# Fitting a minibinder to a sponge Pumilio homolog

A tyrosine sits on a helix at this binding site, with oily side chains and charged ones for neighbors. It belongs to our target, pumilio homolog 3-like isoform X3 from Dysidea avara, shown here as a sequence that may be just one domain.

Target: MSVYSSYRETLKHSIIHKPLLDYSLMASEQERADMIEQLRERLVKLLHTNEGFRVAMQCVWHGTAKDRKVIVKSFKTFVKKIAMEEHGHYVLLTMFDCIDDTVLVKKVIMSELADNLSELAAHRHDRRVLLYLLCPRNPIYFNSVVLRVLASGDARNHLKHIVVSFTVQSHHY

Starting binder: MRLSEEEREARLNRIFLSALERFITRVYRRVPGGEELERALEEFRRAFRNFPGFSEEELREIFERAYRQVERELGR

The two are predicted to dock like this:
Amino acid sequence: MSVYSSYRETLKHSIIHKPLLDYSLMASEQERADMIEQLRERLVKLLHTNEGFRVAMQCVWHGTAKDRKVIVKSFKTFVKKIAMEEHGHYVLLTMFDCIDDTVLVKKVIMSELADNLSELAAHRHDRRVLLYLLCPRNPIYFNSVVLRVLASGDARNHLKHIVVSFTVQSHHY
Amino acid sequence: MRLSEEEREARLNRIFLSALERFITRVYRRVPGGEELERALEEFRRAFRNFPGFSEEELREIFERAYRQVERELGR
């Protein structure tokens, strides 16, 4: 196995996921931006673990609009698989909360959900992504644990709006 | 600007190593030392020995830096 092949395989191994999560939560803004830039094409490899899907959520919440576009494109052909995963489907819910480019999300994510609608709707577990599109954050369909996980990014979204507005004011004038 | 595949892999590897070093440093800080610390470090060494993407030398250097950092901070 070549060294370069080994590095690419590293990201799918769960042993690195906990260190990456801790890093994403404690890094400086610049270090986190660097991490997101390097991970944004490869998040599908992380989604099978508890720590890995949370790293992916950090990338969606704290990424730039460009980062989120790259993430959406990287999910192409994997959306059904992601939607059916015990943990990984959270990243789709998070992406819906943070939509920048509705056209791209429709082309990549919604189209694959629609292509697989019957299968996704047939099982209680698998239809969670569809339910979220219809009833986001609804406590009838999403328990308090799920809602707390999704809510952990809400302060970041608010702060992003404030920071963007402040930055535009201070840098353009 | 377009990075070569080799440059992208090198950047990602540096992030992995940094994340690993910080994680091990926090573990070492929280473990009281002695036999418990040695057991935890050996668990990490064993787990990462079979992990592709890290050389034994890189792992040894990470453990050594983490150990020295905590030792300086705590006076142990």

All structures here are computed, and every effect on binding is a prediction drawn from them, not a measurement.

The 76-residue minibinder lays its first helix across the site, with further contacts from its second helix and the following loop. A script chooses replacements in the binder, and each trial modifies and competes with the incumbent, the best design so far.

## Trial 1: Glutamate 9 to arginine, arginine 22 to serine

Which way does binding move with these replacements?

Prediction: Sharply downward.

In the incumbent, binder Glu9 forms salt bridges with target Arg8 and Arg42, while binder Arg22 lies against target Tyr23 and pairs with target Glu31. The variant has no reliable modeled placement. Putting a positive charge among arginines could hurt, as could removing the partner of Glu31, and this trial cannot separate the two.

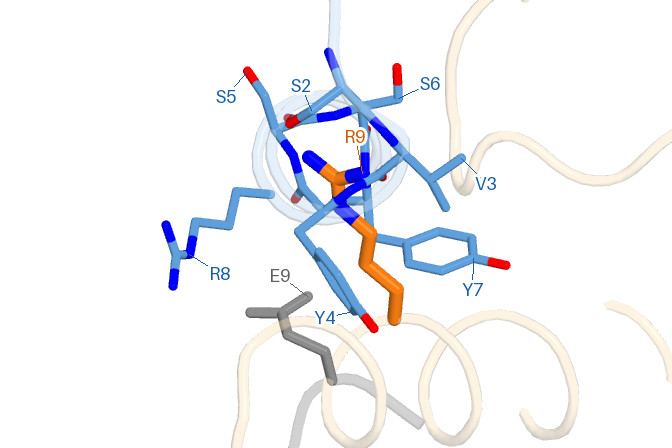
Glutamate 9 to arginine, overlaid on the earlier pose near target Tyr7 and Arg8, with the old side chain gray, the new one orange and target residues blue. Only one of the repeated predictions is pictured each time, with dashes for its possible hydrogen bonds; a bond that most other predictions lack is treated as absent in the text.

## Trial 2: Phenylalanine 23 to tyrosine, phenylalanine 51 to tyrosine

Is this pair deleterious to binding?

Prediction: No, it is advantageous, and the variant becomes the incumbent.

Each ring gains a hydroxyl. On the first helix, binder Tyr23 keeps the phenylalanine's contacts with target Lys18, Pro19 and Asp22. In the loop, binder Tyr51 still meets target His13 and Ile15 and now reaches Ile16, though neighboring binder Pro52 loses a backbone hydrogen bond to target Thr10. Tyrosine may suit these partly polar surroundings, but neither replacement is tested alone.

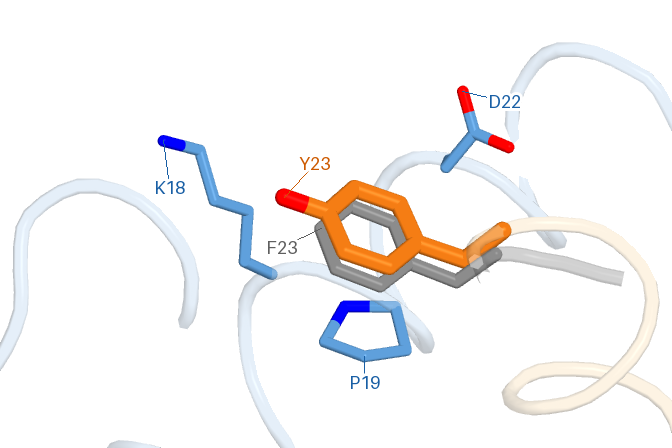
Phenylalanine 23 to tyrosine, with target Lys18, Pro19 and Asp22.

## Trial 3: Tyrosine 23 to histidine

Better, worse or a tie?

Prediction: Worse.

Histidine still touches target Lys18 and Pro19, but trades the tyrosine's packing against target Asp22 for a hydrogen bond. That bond apparently does not make up for a smaller, more polar ring. The incumbent keeps its tyrosine.

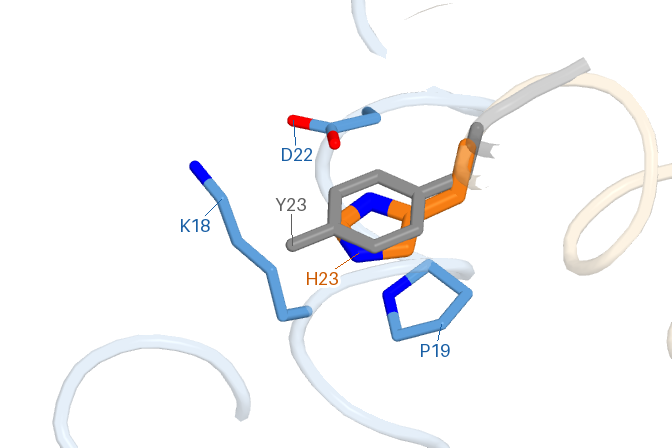
Tyrosine 23 to histidine, beside target Lys18, Pro19 and Asp22.

## Trial 4: Arginine 22 to threonine

Does this replacement favor or disfavor binding?

Prediction: It strongly disfavors binding.

Binder Arg22 does two jobs: it rests against target Tyr23, and its charged tip pairs with target Glu31. Short, neutral threonine is poorly equipped for either, which may be why the variant finds no dependable position on the target.

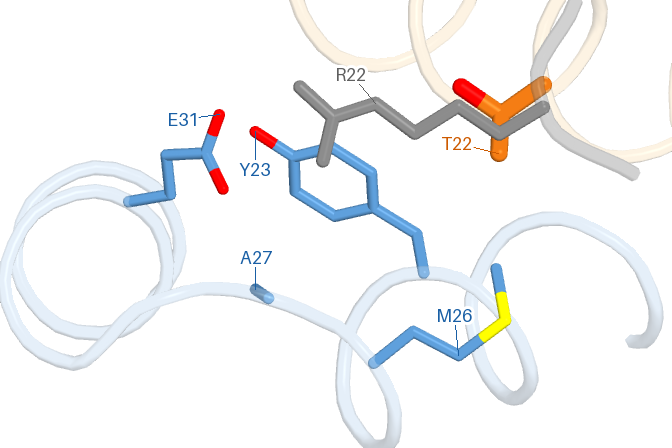
Arginine 22 to threonine, with target Tyr23, Met26, Ala27 and Glu31.

## Trial 5: Arginine 26 to valine

If built, would this variant outbind the incumbent?

Prediction: Probably not; it would fall short.

Binder Arg26, one helical turn beyond Arg22, forms a salt bridge with target Asp22. Valine makes no lasting contact at all. Binder Tyr51 gains a hydrogen bond to the backbone of target Thr10, but the lost charge pair, along with lost packing by binder Leu12, seems to matter more.

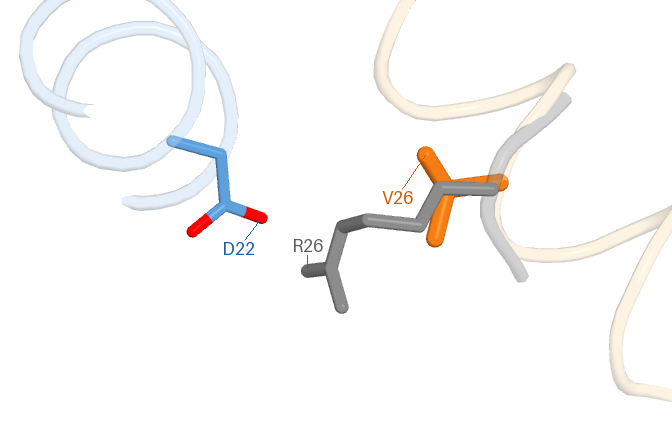
Arginine 26 to valine, next to target Asp22.

## Trial 6: Isoleucine 15 to leucine, phenylalanine 44 to tryptophan, phenylalanine 48 to leucine

In which direction does this trio shift binding?

Prediction: Upward, so all three replacements enter the incumbent.

Binder Ile15 touches target Tyr23, Met35 and Gln38. Leucine, which branches farther from the backbone, keeps these and adds target Leu20 and Leu39. On the second helix, binder Trp44 reaches target Ile15 and Pro19, where phenylalanine had no consistent contact, and binder Leu48 preserves the contact with target Ile15.

Elsewhere, binder Arg11 gains a salt bridge to target Glu37, while binder Leu12 loses target Gln38 and Leu39. Fuller coverage of hydrophobic surface is a plausible explanation, with the credit belonging to the set.

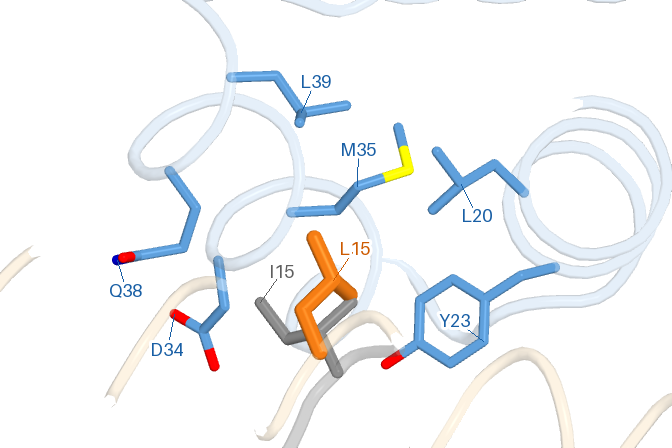
Isoleucine 15 to leucine, among target Leu20, Tyr23, Met35, Gln38 and Leu39.

## Trial 7: Arginine 22 to asparagine, phenylalanine 54 to glutamine, glutamate 58 to tryptophan

Do these replacements harm binding?

Prediction: Yes, severely.

The binder shifts on the target. Its Asn22 only grazes target Asp22, Tyr23 and Met26, and the bridge to Glu31 is gone. Loop position 54 swaps a faint contact with target Ile16 for faint ones with Ser5 and Ser6. On the third helix, Trp58 meets target Val3, Tyr7 and Thr10, which the glutamate did not. New contacts in a displaced pose need not mean a better fit, and the incumbent stays.

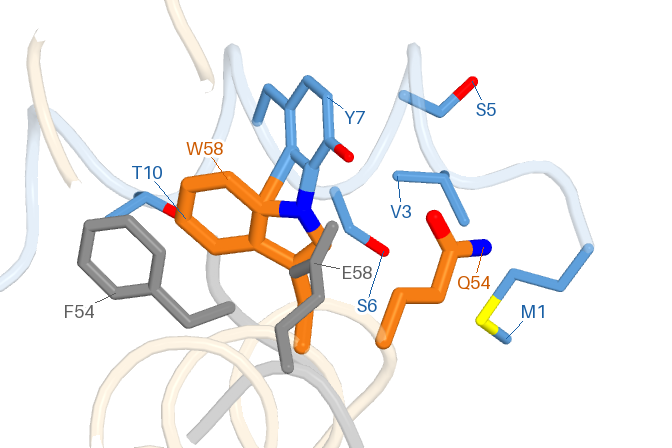
Glutamate 58 to tryptophan and phenylalanine 54 to glutamine, with the old binder overlaid on the new pose near target Val3, Ser5, Ser6, Tyr7 and Thr10.

## Trial 8: Arginine 22 to threonine

On the current incumbent, is this replacement better, worse or a tie?

Prediction: Worse.

This time the complex holds together, but binder Thr22 merely brushes target Tyr23 and loses the salt bridge to target Glu31. The penalty is milder than in trial 4, perhaps because the revised interface offers more support elsewhere. Arginine remains.

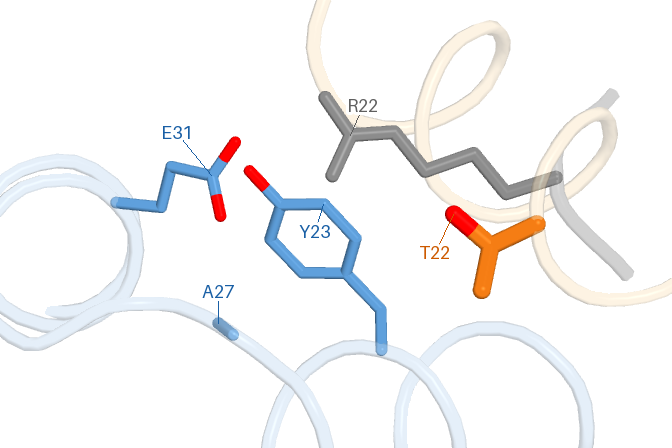
Arginine 22 to threonine, near target Tyr23, Ala27 and Glu31.

## Trial 9: Arginine 30 to glutamine

Does this change work for or against binding?

Prediction: It favors binding, and Gln30 joins the incumbent.

Neither side chain at this first-helix position stays in touch with the target. Far along the same helix, binder Glu5 gains a salt bridge to target Arg42. Removing a positive charge might act indirectly, but the local contacts do not explain the gain.

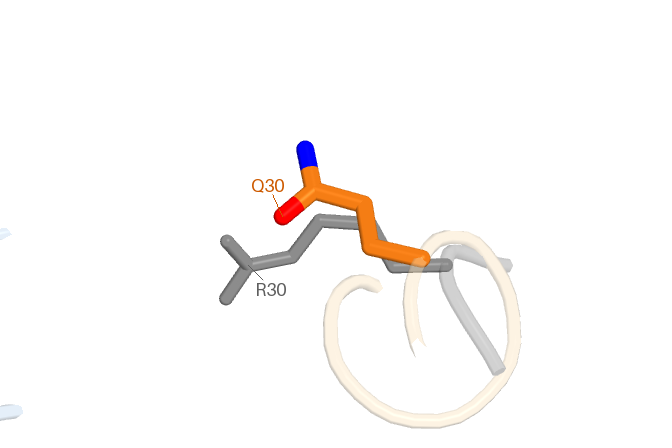
Arginine 30 to glutamine, with no target residue close enough to draw.

## Trial 10: Leucine 15 to valine

Would this variant beat the incumbent at binding the target?

Prediction: Probably not; it would trail.

Valine retains target Met35 and Gln38 but loses Leu20, Tyr23 and Leu39. Binder Glu5 also loses its bridge to target Arg42. With position 15 changed alone, the likely lesson is that this hydrophobic patch needs leucine's reach.

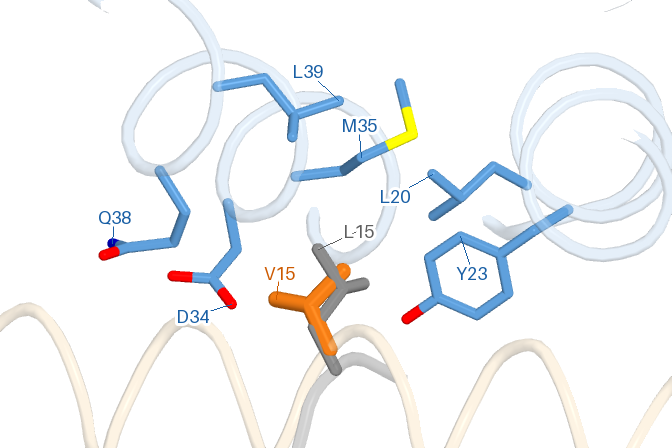
Leucine 15 to valine, among target Leu20, Tyr23, Met35, Gln38 and Leu39.

## Trial 11: Arginine 14 to alanine

Does binding go up, go down or stay level?

Prediction: It goes down.

Position 14, on the first helix, has no persistent target contact before or after. Its neighbor, binder Leu15, loses touch with target Gln38, hinting at a small rearrangement, but the contacts offer no firm explanation. Arg14 stays.

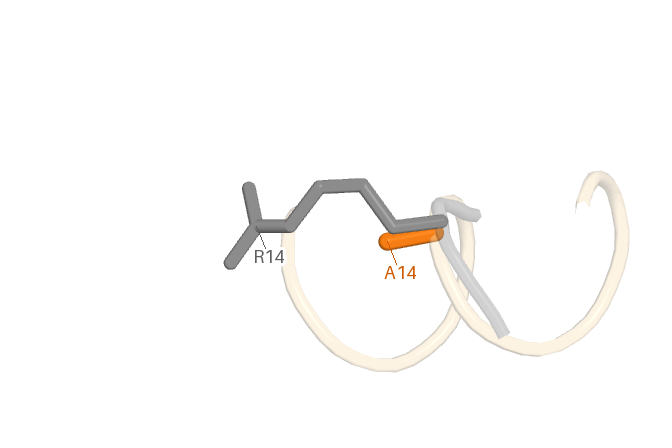
Arginine 14 to alanine, with no target residue within drawing range.

## Trial 12: Arginine 14 to alanine, valine 31 to methionine, glycine 75 to alanine

Is this combination detrimental to binding?

Prediction: Yes, and by a wide margin.

None of these positions holds onto the target in either design. Binder Arg8 gains a bridge to target Glu41, while binder Glu5 loses its bridge to target Arg42. The drop exceeds that for Ala14 alone, suggesting a cost from one or both loop replacements, at 31 and 75, that the contacts leave unexplained.

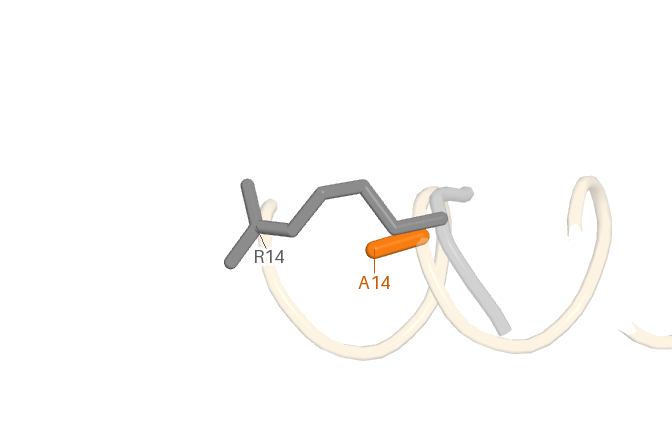
Arginine 14 to alanine in this combination, with no target residue near enough to show.

## Trial 13: Leucine 15 to lysine

Should this variant be tagged better, worse or tied?

Prediction: Much worse.

Binder Leu15 nestles among target Leu20, Tyr23, Met35, Gln38 and Leu39. With lysine, no credible bound arrangement emerges. Lysine has the length that valine lacks, but burying its charge in this largely oily patch is probably costly.

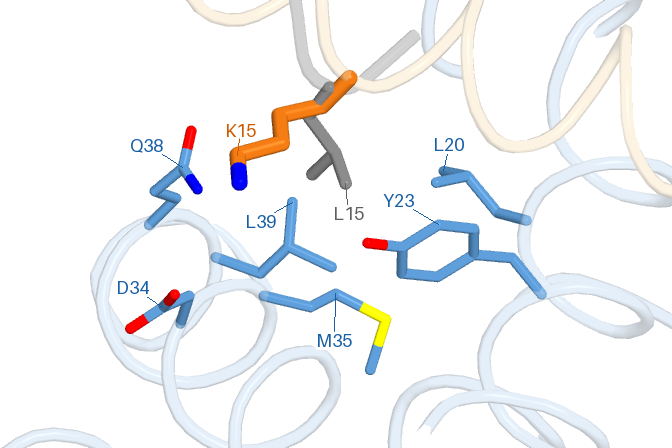
Leucine 15 to lysine, overlaid on the earlier pose among target Leu20, Tyr23, Met35 and Leu39.

## Trial 14: Alanine 19 to leucine, arginine 22 to serine, proline 52 to leucine

Do these replacements help or hinder binding?

Prediction: They hinder it greatly.

Binder Ala19 fits against target Pro19, Leu20 and Tyr23, while loop residue Pro52 has no stable contact in the incumbent. The variant cannot be placed with confidence. Leucine may crowd the alanine's spot, but losing Arg22 and its bridge to target Glu31 could account for the result too.

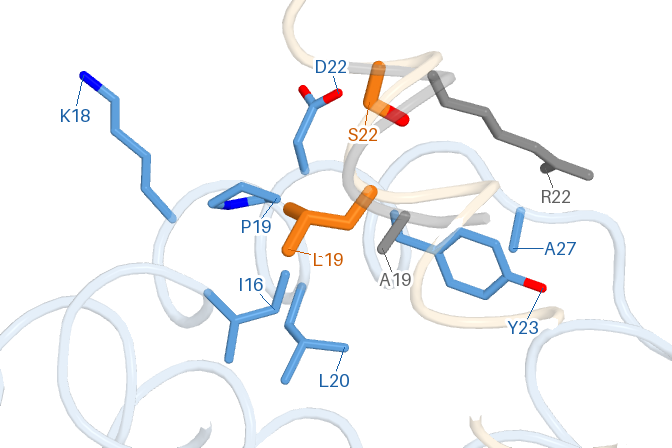
Alanine 19 to leucine and arginine 22 to serine, overlaid on the earlier pose near target Pro19, Leu20 and Tyr23.

## Trial 15: Glutamate 9 to lysine, asparagine 13 to aspartate, phenylalanine 54 to leucine

If made, would this design bind better than the incumbent?

Prediction: Probably not; it would fall far short.

Of these binder residues, only Glu9 consistently engages the target, through its Arg8 and Arg42. The variant's position is unresolved. As in trial 1, charge reversal at 9 is a natural suspect, though again it has company.

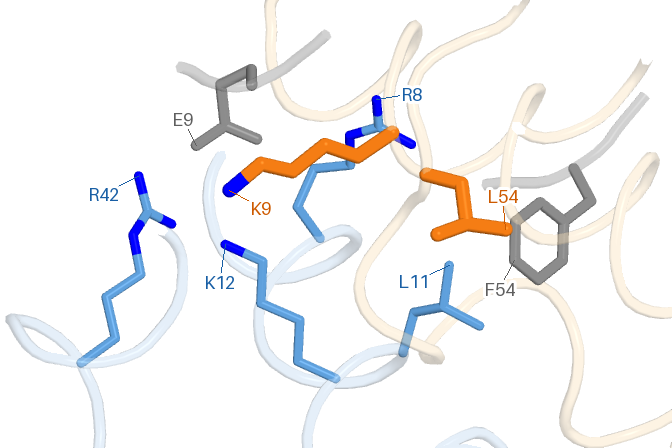
Glutamate 9 to lysine and phenylalanine 54 to leucine, overlaid on the earlier pose with target Arg8, Leu11, Lys12 and Arg42.

## Trial 16: Glutamate 38 to alanine, glycine 75 to alanine

Which direction does binding take here?

Prediction: Steeply downward.

Neither binder position, 38 on the second helix or 75 in the tail, has a regular target contact before or after. Binder Glu9 picks up target Tyr4 and binder Glu5 loses target Arg42, which hardly explains so large a drop. Ala75 also appears in trial 12, but is never tested alone.

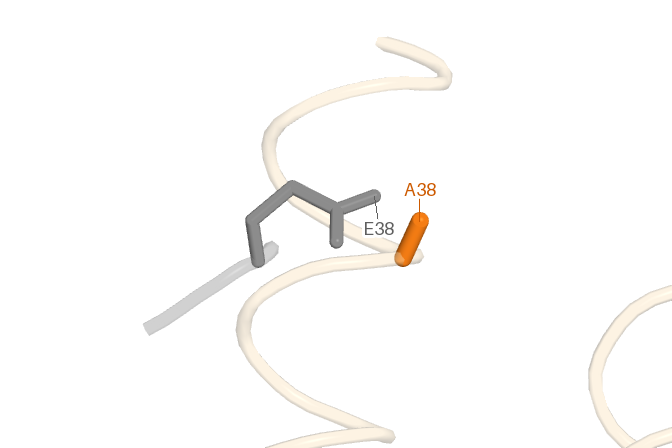
Glutamate 38 to alanine, with the old binder overlaid on the new pose and no target residue close enough to draw.

## Trial 17: Glutamate 9 to aspartate, phenylalanine 16 to histidine, arginine 26 to glutamate

Is this set damaging to binding?

Prediction: Yes, it is deleterious.

The shorter binder Asp9 keeps the bridge to target Arg8 but not to Arg42. Binder His16 retains target Ile16, loses Leu20, and gains Leu11 and a hydrogen bond to Thr10. Binder Glu26 gives up the pairing with target Asp22, whose charge it now shares. Any of these losses could contribute.

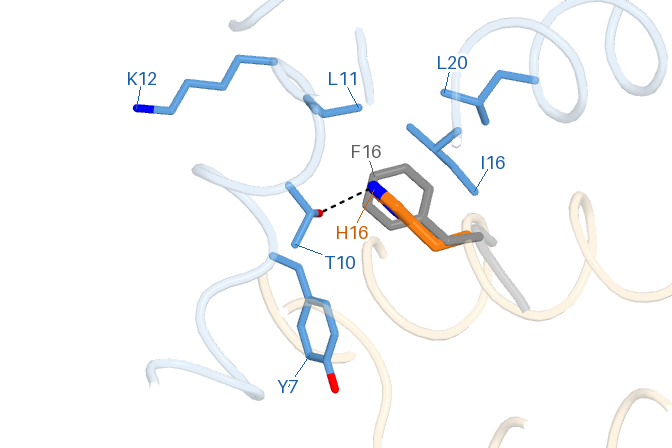
Phenylalanine 16 to histidine, with target Thr10, Leu11, Ile16 and Leu20.

## Trial 18: Arginine 11 to leucine

Does this variant come out better, worse or even?

Prediction: Far worse.

Binder Arg11, on the first helix, leans against target Gln38. With leucine, the modeled binder has no trustworthy seat. A long, charged side chain may suit this polar spot near target Glu37, but the one steady contact scarcely explains the size of the effect.

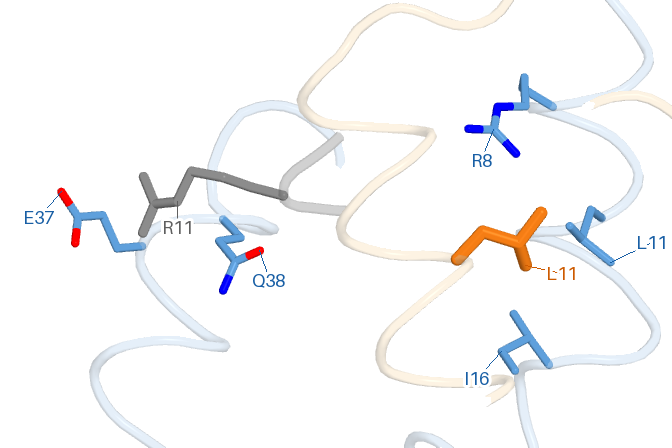
Arginine 11 to leucine, overlaid on the earlier pose near target Glu37 and Gln38.

## The resulting design

The overall best comes from trial 9 and carries Leu15, Tyr23, Gln30, Trp44, Leu48 and Tyr51. It is predicted to bind far better than the starting design, with a confidently modeled interface.

Final binder: MRLSEEEREARLNRLFLSALERYITRVYRQVPGGEELERALEEWRRALRNYPGFSEEELREIFERAYRQVERELGR

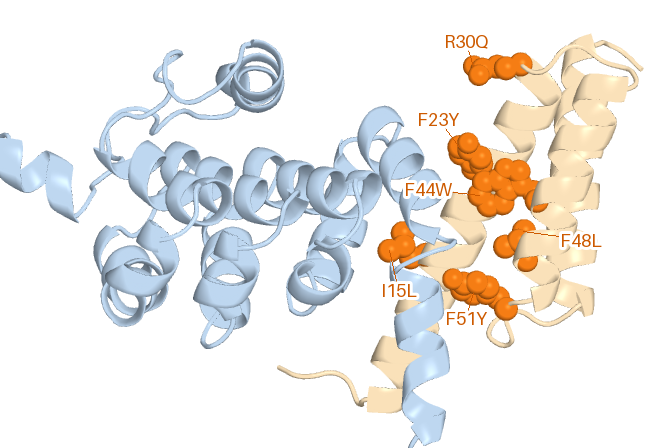
The whole final complex, with the target pale blue, the binder pale orange and side chains that differ from the start as orange spheres.

## What this target wants

The predictions favor a hydrophobic center on the binder's first helix. Leu15 fills the patch around target Leu20, Tyr23, Met35 and Leu39, flanked by binder Phe16 and Ala19. Binder position 23 prefers tyrosine to histidine against target Lys18, Pro19 and Asp22. Binder Trp44, Leu48 and Tyr51 cover target Ile15, though their individual contributions are untested.

Around that center, the models favor long side chains with complementary charges: binder Arg22 for target Glu31, binder Arg26 for target Asp22, and binder Glu5 and Glu9 for target Arg42, with Glu9 also serving target Arg8. They also favor keeping binder Arg11 and Arg14 and using glutamine at 30, for less evident reasons.

The predictions argue against shrinking or charging position 15 and against removing the arginines at 22 and 26. On evidence from combined replacements only, they also discourage a positive charge at 9, extra bulk at 19 and alanine at 75.